# A helical minibinder for a Streptomyces HEAT repeat protein

The starting design is a 65-residue minibinder: SKERRRFLFYSKLEFIADLIESNLLPIAKMLLEHVKEQAEKYDADEDILKEVEKLFKKLEEKQKS

Its target is a HEAT repeat protein from Streptomyces: MVPEVQEQAEAASDLDLYDFLKDVFTDGLLVPLLHSAQTHDAADGALARCFRFVEILLTSPDASIRSAAAFQVIEPLFDDERLLVASFPAMGEEALAVAADTLDLDRISSDARSVLRPYLSCPGS

Co-folded model of the target and the binder:
């Protein structure tokens, strides 16, 4: 088999996962829930279930699944500090690890930094 | 790979089942319809198709309550 053809077939399969996580899960469900949590309603049950699903993906033995969750769920939360601040309390252990590895404390406001810092170094909180 | 696809189907179905149990029915329905389309597109195994139908029936029962 030609390597370019095999790589192309694997990329097409990964695109279905990337599209689902980006369009259906993150943009269609998670981000709206985080905005709702910021304004007045505790959507805590739905958020907790979203991040349980994310933990399942981030603990997969398949690196491509772990990368899809990191790139299409966790990284988009860094587009807006308010999403980041709202999401950290709902994140499980693997999501927090990915977020901490992505986070540049020098690039966020001092208010966000103080809210987020306890989640980055406090095992058992 | 078929093992990867099976893992993703079951992970999504577990999430949908949790949403149904929590009475988050419009969200669960949207996701379940998406998973059904994907299961048909990729000729998912019989056990996955049965789980999809089971969740649709559960969703309908919750909507009547």
């Amino acid at each position: 088999m030609v390597p370019e053809v095999q790589e192309q077939a694997e990329a097409a399969s990964d695109l279905d996962l990337y599209d689902f996580l980006k369009d259906v899960f993150t943009d269609g469900l998670l981000v709206p829930l985080l905005h709702s949590a910021q304004t007045h309603d505790a959507a805590d049950g739905a958020l907790a279930r979203c991040f349980r699903f994310v933990e399942i993906l981030l603990t997969s033995p398949d690196a491509s699944i772990r990368s899809a969750a990191a790139f299409q769920v966790i990284e988009p939360l860094f587009d807006d500090e308010r999403l980041l601040v709202a999401s950290f309390p709902a994140m499980g252990e693997e999501a927090l690890a990915v977020a901490a590895d992505t986070l540049d404390l020098d690039r966020i406001s001092s208010d966000a930094r103080s809210v987020l810092r306890p989640y980055l170094s406090c095992p058992g909180s | 790979s078929k093992e990867r696809r099976r893992f993703l189907f079951y992970s999504k179905l577990e999430f949908i089942a949790d949403l149904i149990e929590s009475n988050l029915l419009p969200i669960a329905k949207m996701l379940l319809e998406h998973v059904k389309e994907q299961a048909e597109k990729y000729d998912a195994d019989e056990d996955i198709l049965k789980e999809v139908e089971k969740l649709f029936k559960k969703l309908e029962e919750k909507q009547k309550s």

The binder lays two helices across a nonpolar surface bordered by charges. On its first helix, Phe15 sits among target Phe25, Leu29, Arg49, Cys50 and Phe53, while Arg4 pairs with target Asp14 and Asp62, and Asp18 with target Arg52. Its second helix covers target Phe20, Val24 and Leu29 and reaches Asp16. The structures and all effects on binding are computed, not measured.

## Trial 1. R4M/F15I/L24Y/L31K

R4M/F15I/L24Y/L31K greatly reduces predicted binding, and the starting sequence remains the working design. The variant has no reliable placement. It gives up the charge facing target Asp14 and Asp62, removes a central aromatic ring and introduces lysine where leucine met target Phe20 and Val24. Any of these could contribute.

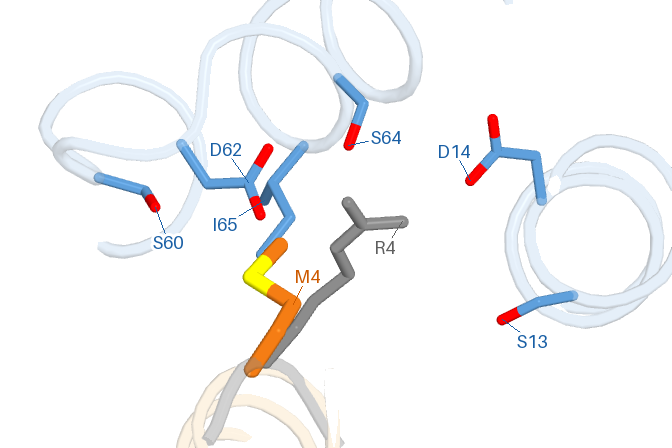
R4M, overlaid on the earlier pose near target Asp14, Asp62 and Ile65, with the old side chain gray, the new one orange and target residues blue. Dashes in these pictures mark polar contacts in a single prediction; the text goes by what most predictions agree on, which may be fewer bonds.

## Trial 2. I16V

I16V is predicted to be strongly deleterious, leaving the binder's position uncertain. Binder Ile16 has no steady target contact, so contacts do not explain the result. The lost methyl group may support the binder's own fold.

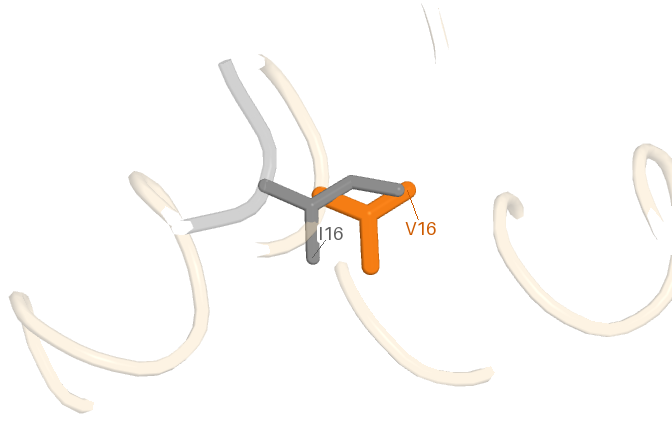
I16V, with no target residue close enough to be drawn.

## Trial 3. L24Q

L24Q comes out far ahead in the prediction and enters the working design. In the binder's loop, Leu24 rested against target Ala46. Glutamine keeps that contact and adds a hydrogen bond to the backbone of target Asp44, suggesting that an amide suits this edge. Farther away, the backbone of binder Ser1 gains a hydrogen bond to target Asp14.

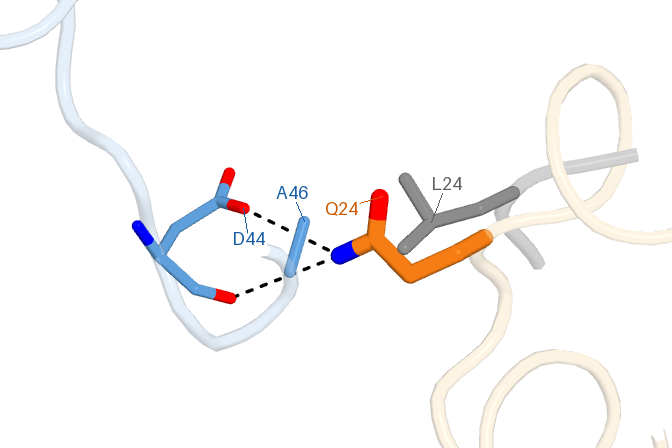
L24Q beside target Asp44 and Ala46.

## Trial 4. R4I/L8W/D18Y/Y42I

R4I/L8W/D18Y/Y42I is expected to hurt considerably. Binder Trp8 reaches additional nonpolar residues, target Phe20, Leu21 and Leu57. However, the salt bridges of binder Arg4 and Asp18 disappear, as does the hydrogen bond from Tyr42 to target Asp16. These polar losses may outweigh the added packing.

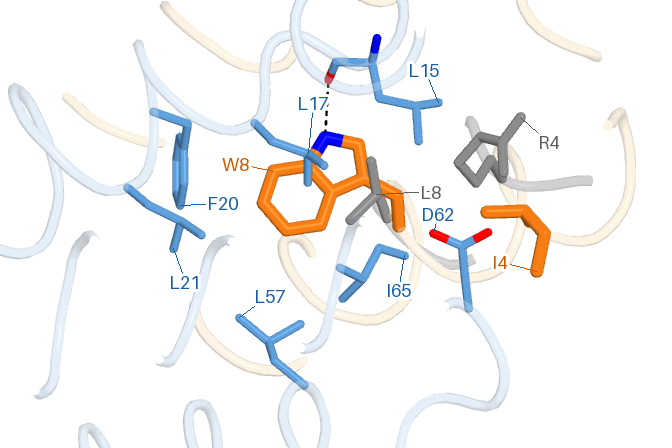
L8W and R4I with target Leu17, Phe20, Leu21 and Asp62.

## Trial 5. K12N/H34D

With K12N/H34D, predicted binding is sharply reduced and no dependable complex emerges. Both original residues touched target Phe20, and the lysine also met Phe53. Short polar side chains probably cover these rings poorly.

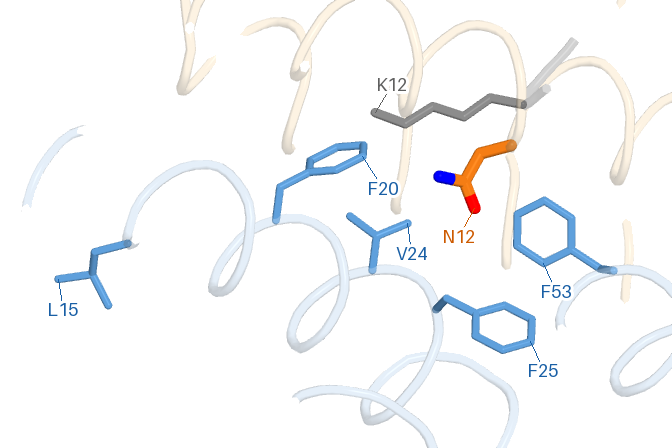
K12N near target Phe20 and Phe53.

## Trial 6. S1T/K12Q

S1T/K12Q falls far behind in the prediction. Binder Gln12 retains target Phe53 but loses Phe20, and position 1 loses its backbone hydrogen bond to target Asp14. Lysine's longer hydrocarbon stem may matter, although the two effects cannot be separated.

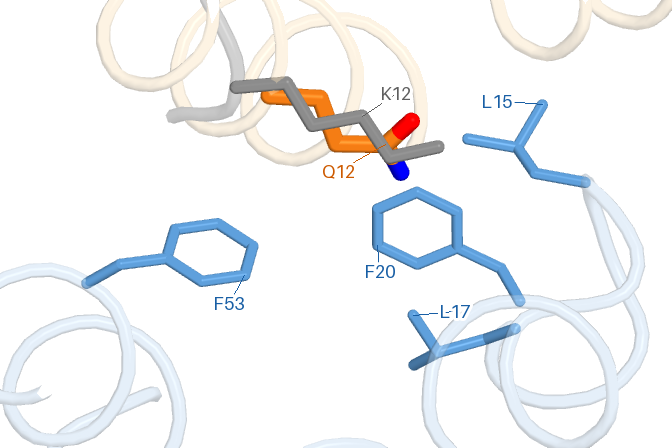
K12Q with target Phe20 and Phe53.

## Trial 7. S11A

S11A is predicted to be neutral and is not kept. Binder Ser11 only grazed target Phe53, Ile56 and Leu57, whereas alanine settles against Phe53. The hydroxyl appears dispensable.

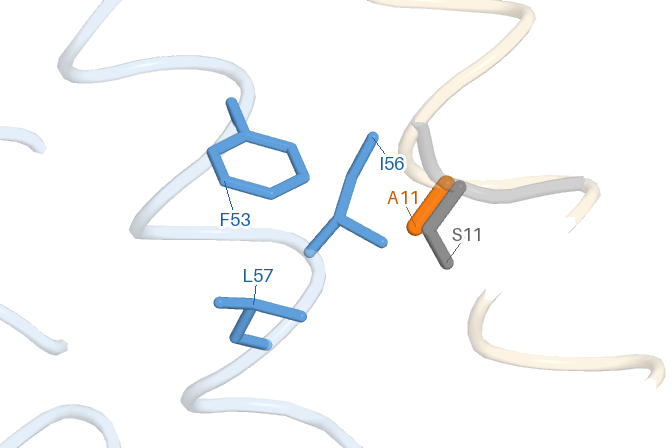
S11A facing target Phe53, Ile56 and Leu57.

## Trial 8. F15S/Y42F

Predicted binding is much reduced by F15S/Y42F, and the binder cannot be placed with confidence. Serine is presumably too small and polar for the pocket around target Phe25, Leu29 and Phe53. Binder Phe42 also lacks the hydroxyl with which tyrosine could bond to target Asp16.

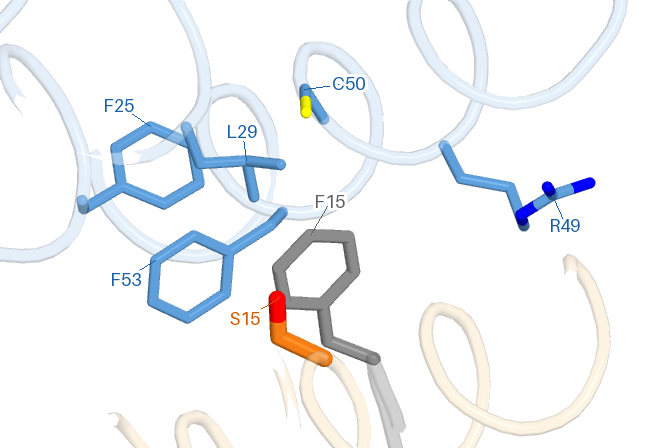
F15S among target Phe25, Leu29, Arg49, Cys50 and Phe53.

## Trial 9. L19W/I27M/H34F/Q38I

L19W/I27M/H34F/Q38I is predicted to be highly deleterious. The original residues touched target Arg49, Leu29, Phe20 and Leu15, respectively. Bulkier or less polar replacements may fit badly, but without a trustworthy pose the cause stays open.

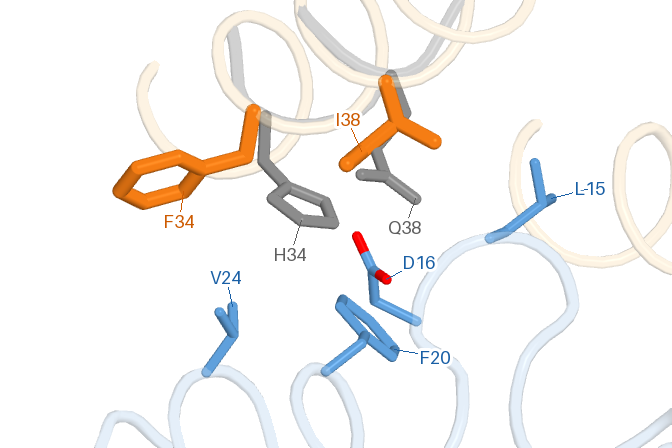
H34F and Q38I, overlaid on the earlier pose near target Leu15, Asp16, Phe20 and Val24.

## Trial 10. L8Y

L8Y is expected to hurt badly, and yields no convincing bound arrangement. Binder Leu8 nestled against target Leu15, Leu17 and Ile65. Tyrosine may be too long for this nonpolar site, or may bury its hydroxyl without a partner.

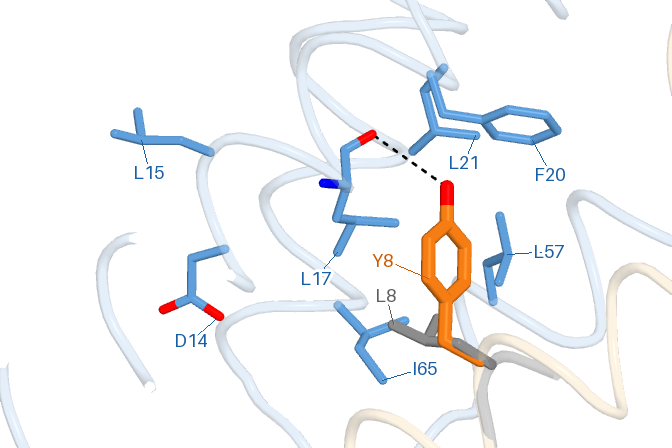
L8Y among target Leu15, Leu17, Leu21 and Ile65.

## Trial 11. R5V/F15H

The prediction puts R5V/F15H far behind, with its docking unresolved. Valine cannot reproduce the salt bridge from binder Arg5 to target Asp14. Histidine, smaller and more polar than binder Phe15, is probably a poor match for the pocket beside target Phe53.

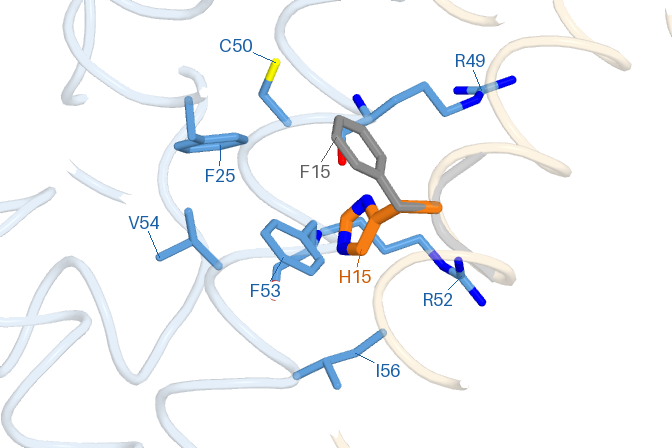
F15H, overlaid on the earlier pose near target Phe25, Cys50 and Phe53.

## Trial 12. R4Y/F9L

R4Y/F9L strongly reduces predicted binding and leaves the pose in doubt. Binder Arg4 paired with target Glu7, Asp14 and Asp62, while binder Phe9 touched target Leu15. Losing the charge is a plausible cause, though the smaller side chain at position 9 may also count.

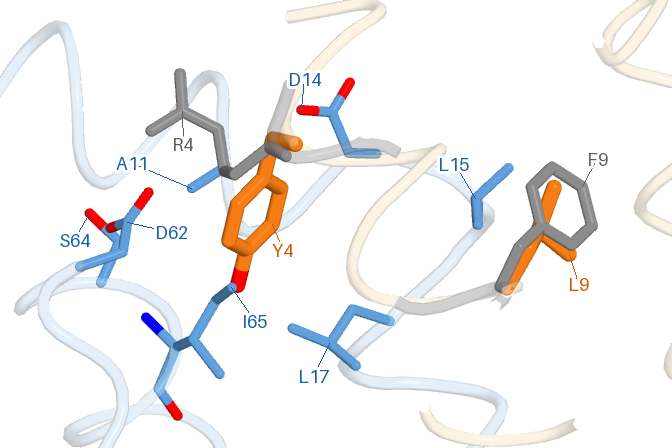
R4Y and F9L, overlaid on the earlier pose near target Asp14, Leu15 and Asp62.

## Trial 13. K12E/S22W

K12E/S22W is predicted to be very deleterious, with no secure placement. Glutamate brings a carboxylate to the position facing target Phe20 and Phe53, where burial would be costly. Tryptophan may crowd target Arg49, which the small serine touched.

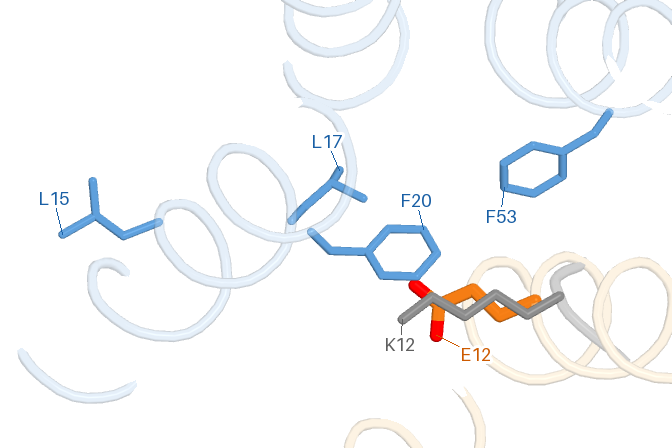
K12E near target Phe20 and Phe53.

## Trial 14. K12F/S22G

K12F/S22G improves predicted binding, and both substitutions join the working design. Binder Phe12 keeps lysine's contacts with target Phe20 and Phe53 and adds Leu21, while Gly22 only brushes target Arg49. An aromatic ring plausibly suits this patch better than a charged chain, but neither substitution is tested alone.

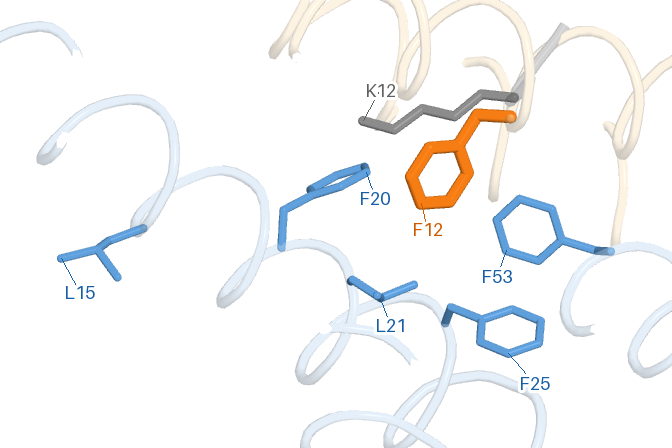
K12F among target Phe20, Leu21, Phe25 and Phe53.

## Trial 15. L8F

L8F leaves predicted binding essentially unchanged, so leucine stays. The ring keeps target Leu17 and trades Tyr18 and Ile65 for Phe20 and Leu21. This tolerance points to the hydroxyl as tyrosine's liability in trial 10, although the neighboring binder position 12 has since changed.

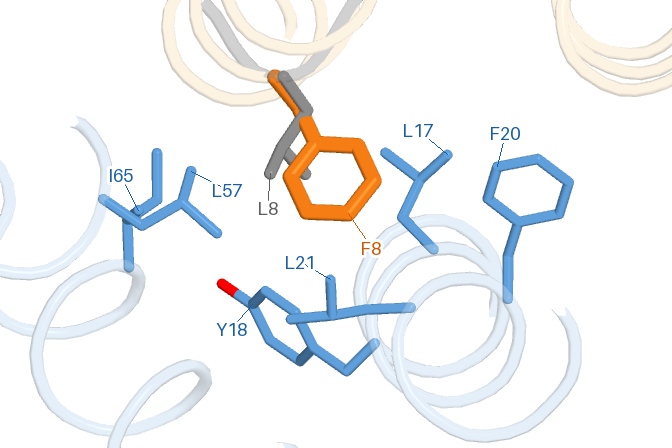
L8F with target Leu17, Tyr18, Phe20, Leu21 and Ile65.

## Trial 16. F7M/L8A/E14Y/V35F

F7M/L8A/E14Y/V35F comes out far behind in the prediction. Binder position 7 exchanges target Ser60 and Ile65 for Asp62. Binder Ala8 loses target Tyr18 and Ile65 and scarcely reaches Leu17. Thinner nonpolar coverage is a likely cause, and the new rings at positions 14 and 35 find no additional partners.

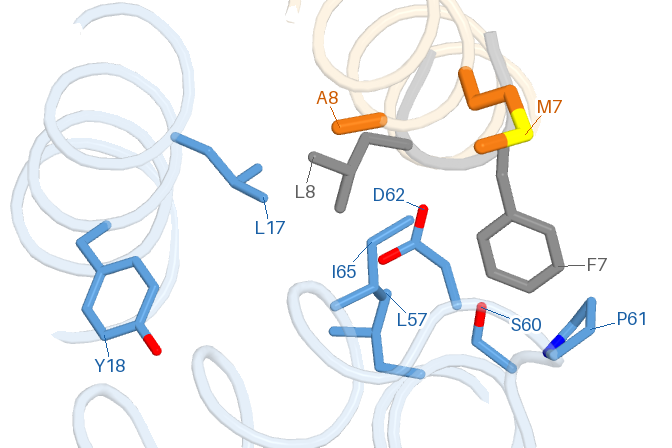
F7M and L8A near target Leu17, Ser60, Asp62 and Ile65.

## Trial 17. F12M/G22Y

F12M/G22Y is expected to hurt substantially. Binder Met12 loses target Leu21. Binder Tyr22 leans on target Arg49, whose backbone hydrogen bond from binder Asp18 disappears. Either the missing ring at position 12 or the bulk at 22 could be responsible.

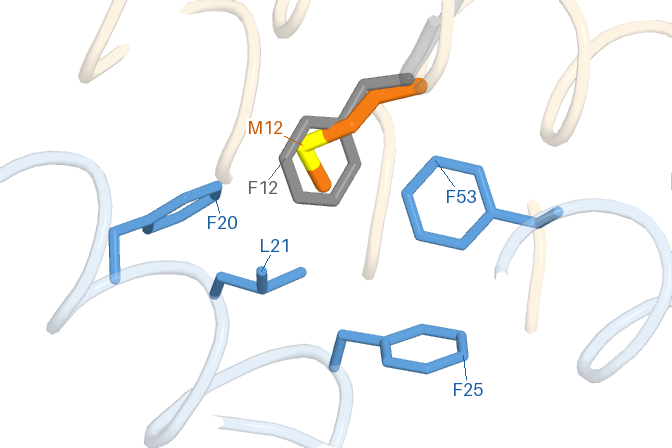
F12M with target Phe20, Leu21, Phe25 and Phe53.

## Trial 18. P26A/M30Y/H34S/Y42Q

P26A/M30Y/H34S/Y42Q is predicted to be beneficial and becomes the working design. Where binder Met30 hardly reached the target, Tyr30 lies against target Val24 and Gly28 and hydrogen-bonds to the Val24 backbone. Binder Ser34 retains target Phe20 and Val24, and Gln42 bonds to the backbone of target Ser13, where tyrosine bonded to Asp16. Binder position 26 still has no steady target contact. The new backbone bonds may help, but the gain belongs to the whole set.

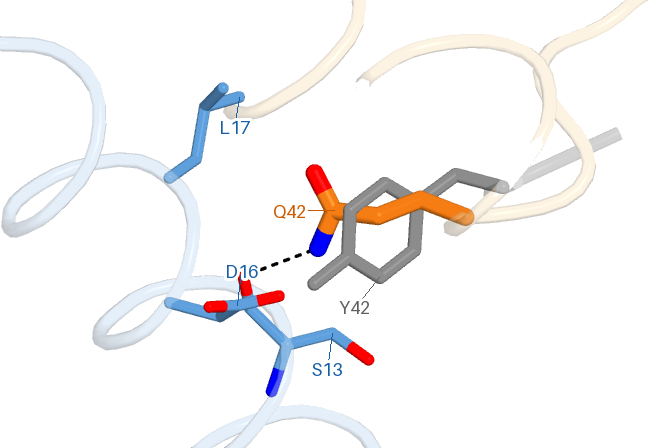
Y42Q beside target Ser13, Asp16 and Leu17.

## Trial 19. R5K

Predicted binding is about the same with R5K, and arginine is retained. Lysine touches target Leu17 but gives up arginine's other contacts, including salt bridges to target Glu10 and Asp14. These may add little because water competes for them, or a nearby positive charge may suffice.

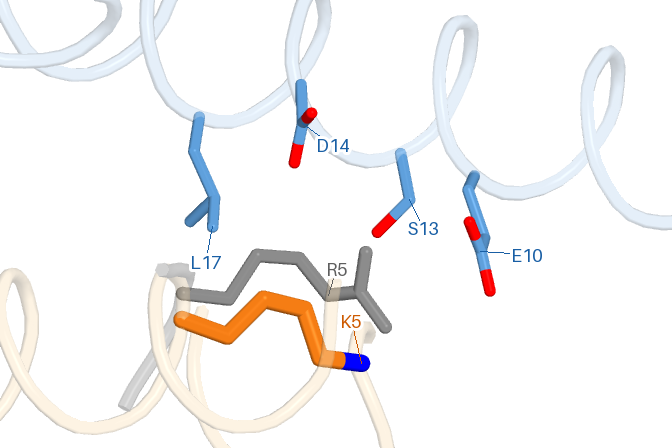
R5K near target Glu10, Ser13, Asp14 and Leu17.

## What the target asks of a binder

The best design, far ahead of the start in the prediction, carries K12F/S22G/L24Q/P26A/M30Y/H34S/Y42Q: SKERRRFLFYSFLEFIADLIEGNQLAIAKYLLESVKEQAEKQDADEDILKEVEKLFKKLEEKQKS

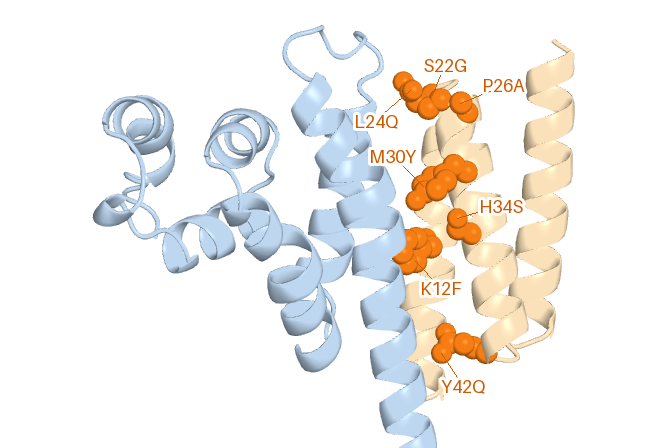
The final complex, with the target pale blue, the binder pale orange and side chains that differ from the start as orange spheres.

The predictions favor a nonpolar center on the binder's first helix. Phe12 and Phe15 cover the target surface formed by Phe20, Leu21, Phe25, Leu29 and Phe53, with leucine or phenylalanine at binder position 8 and a small residue at 11. Complementary charges flank this center: binder Arg4 faces target Asp14 and Asp62, and binder Asp18 faces target Arg49 and Arg52.

At the rim, the predictions favor side chains able to hydrogen-bond to the target's backbone, such as binder Gln24, Tyr30 and Gln42. Only Gln24 shows its benefit in isolation, and its bond to target Asp44 is not evident in the final complex.

The clearest things to avoid in the binder are tyrosine at position 8 and valine at 16, each predicted to hurt alone. Combined substitutions also argue, less directly, against smaller or polar residues at 15, short polar or acidic ones at 12, bulky rings at 22 and removal of the flanking charges.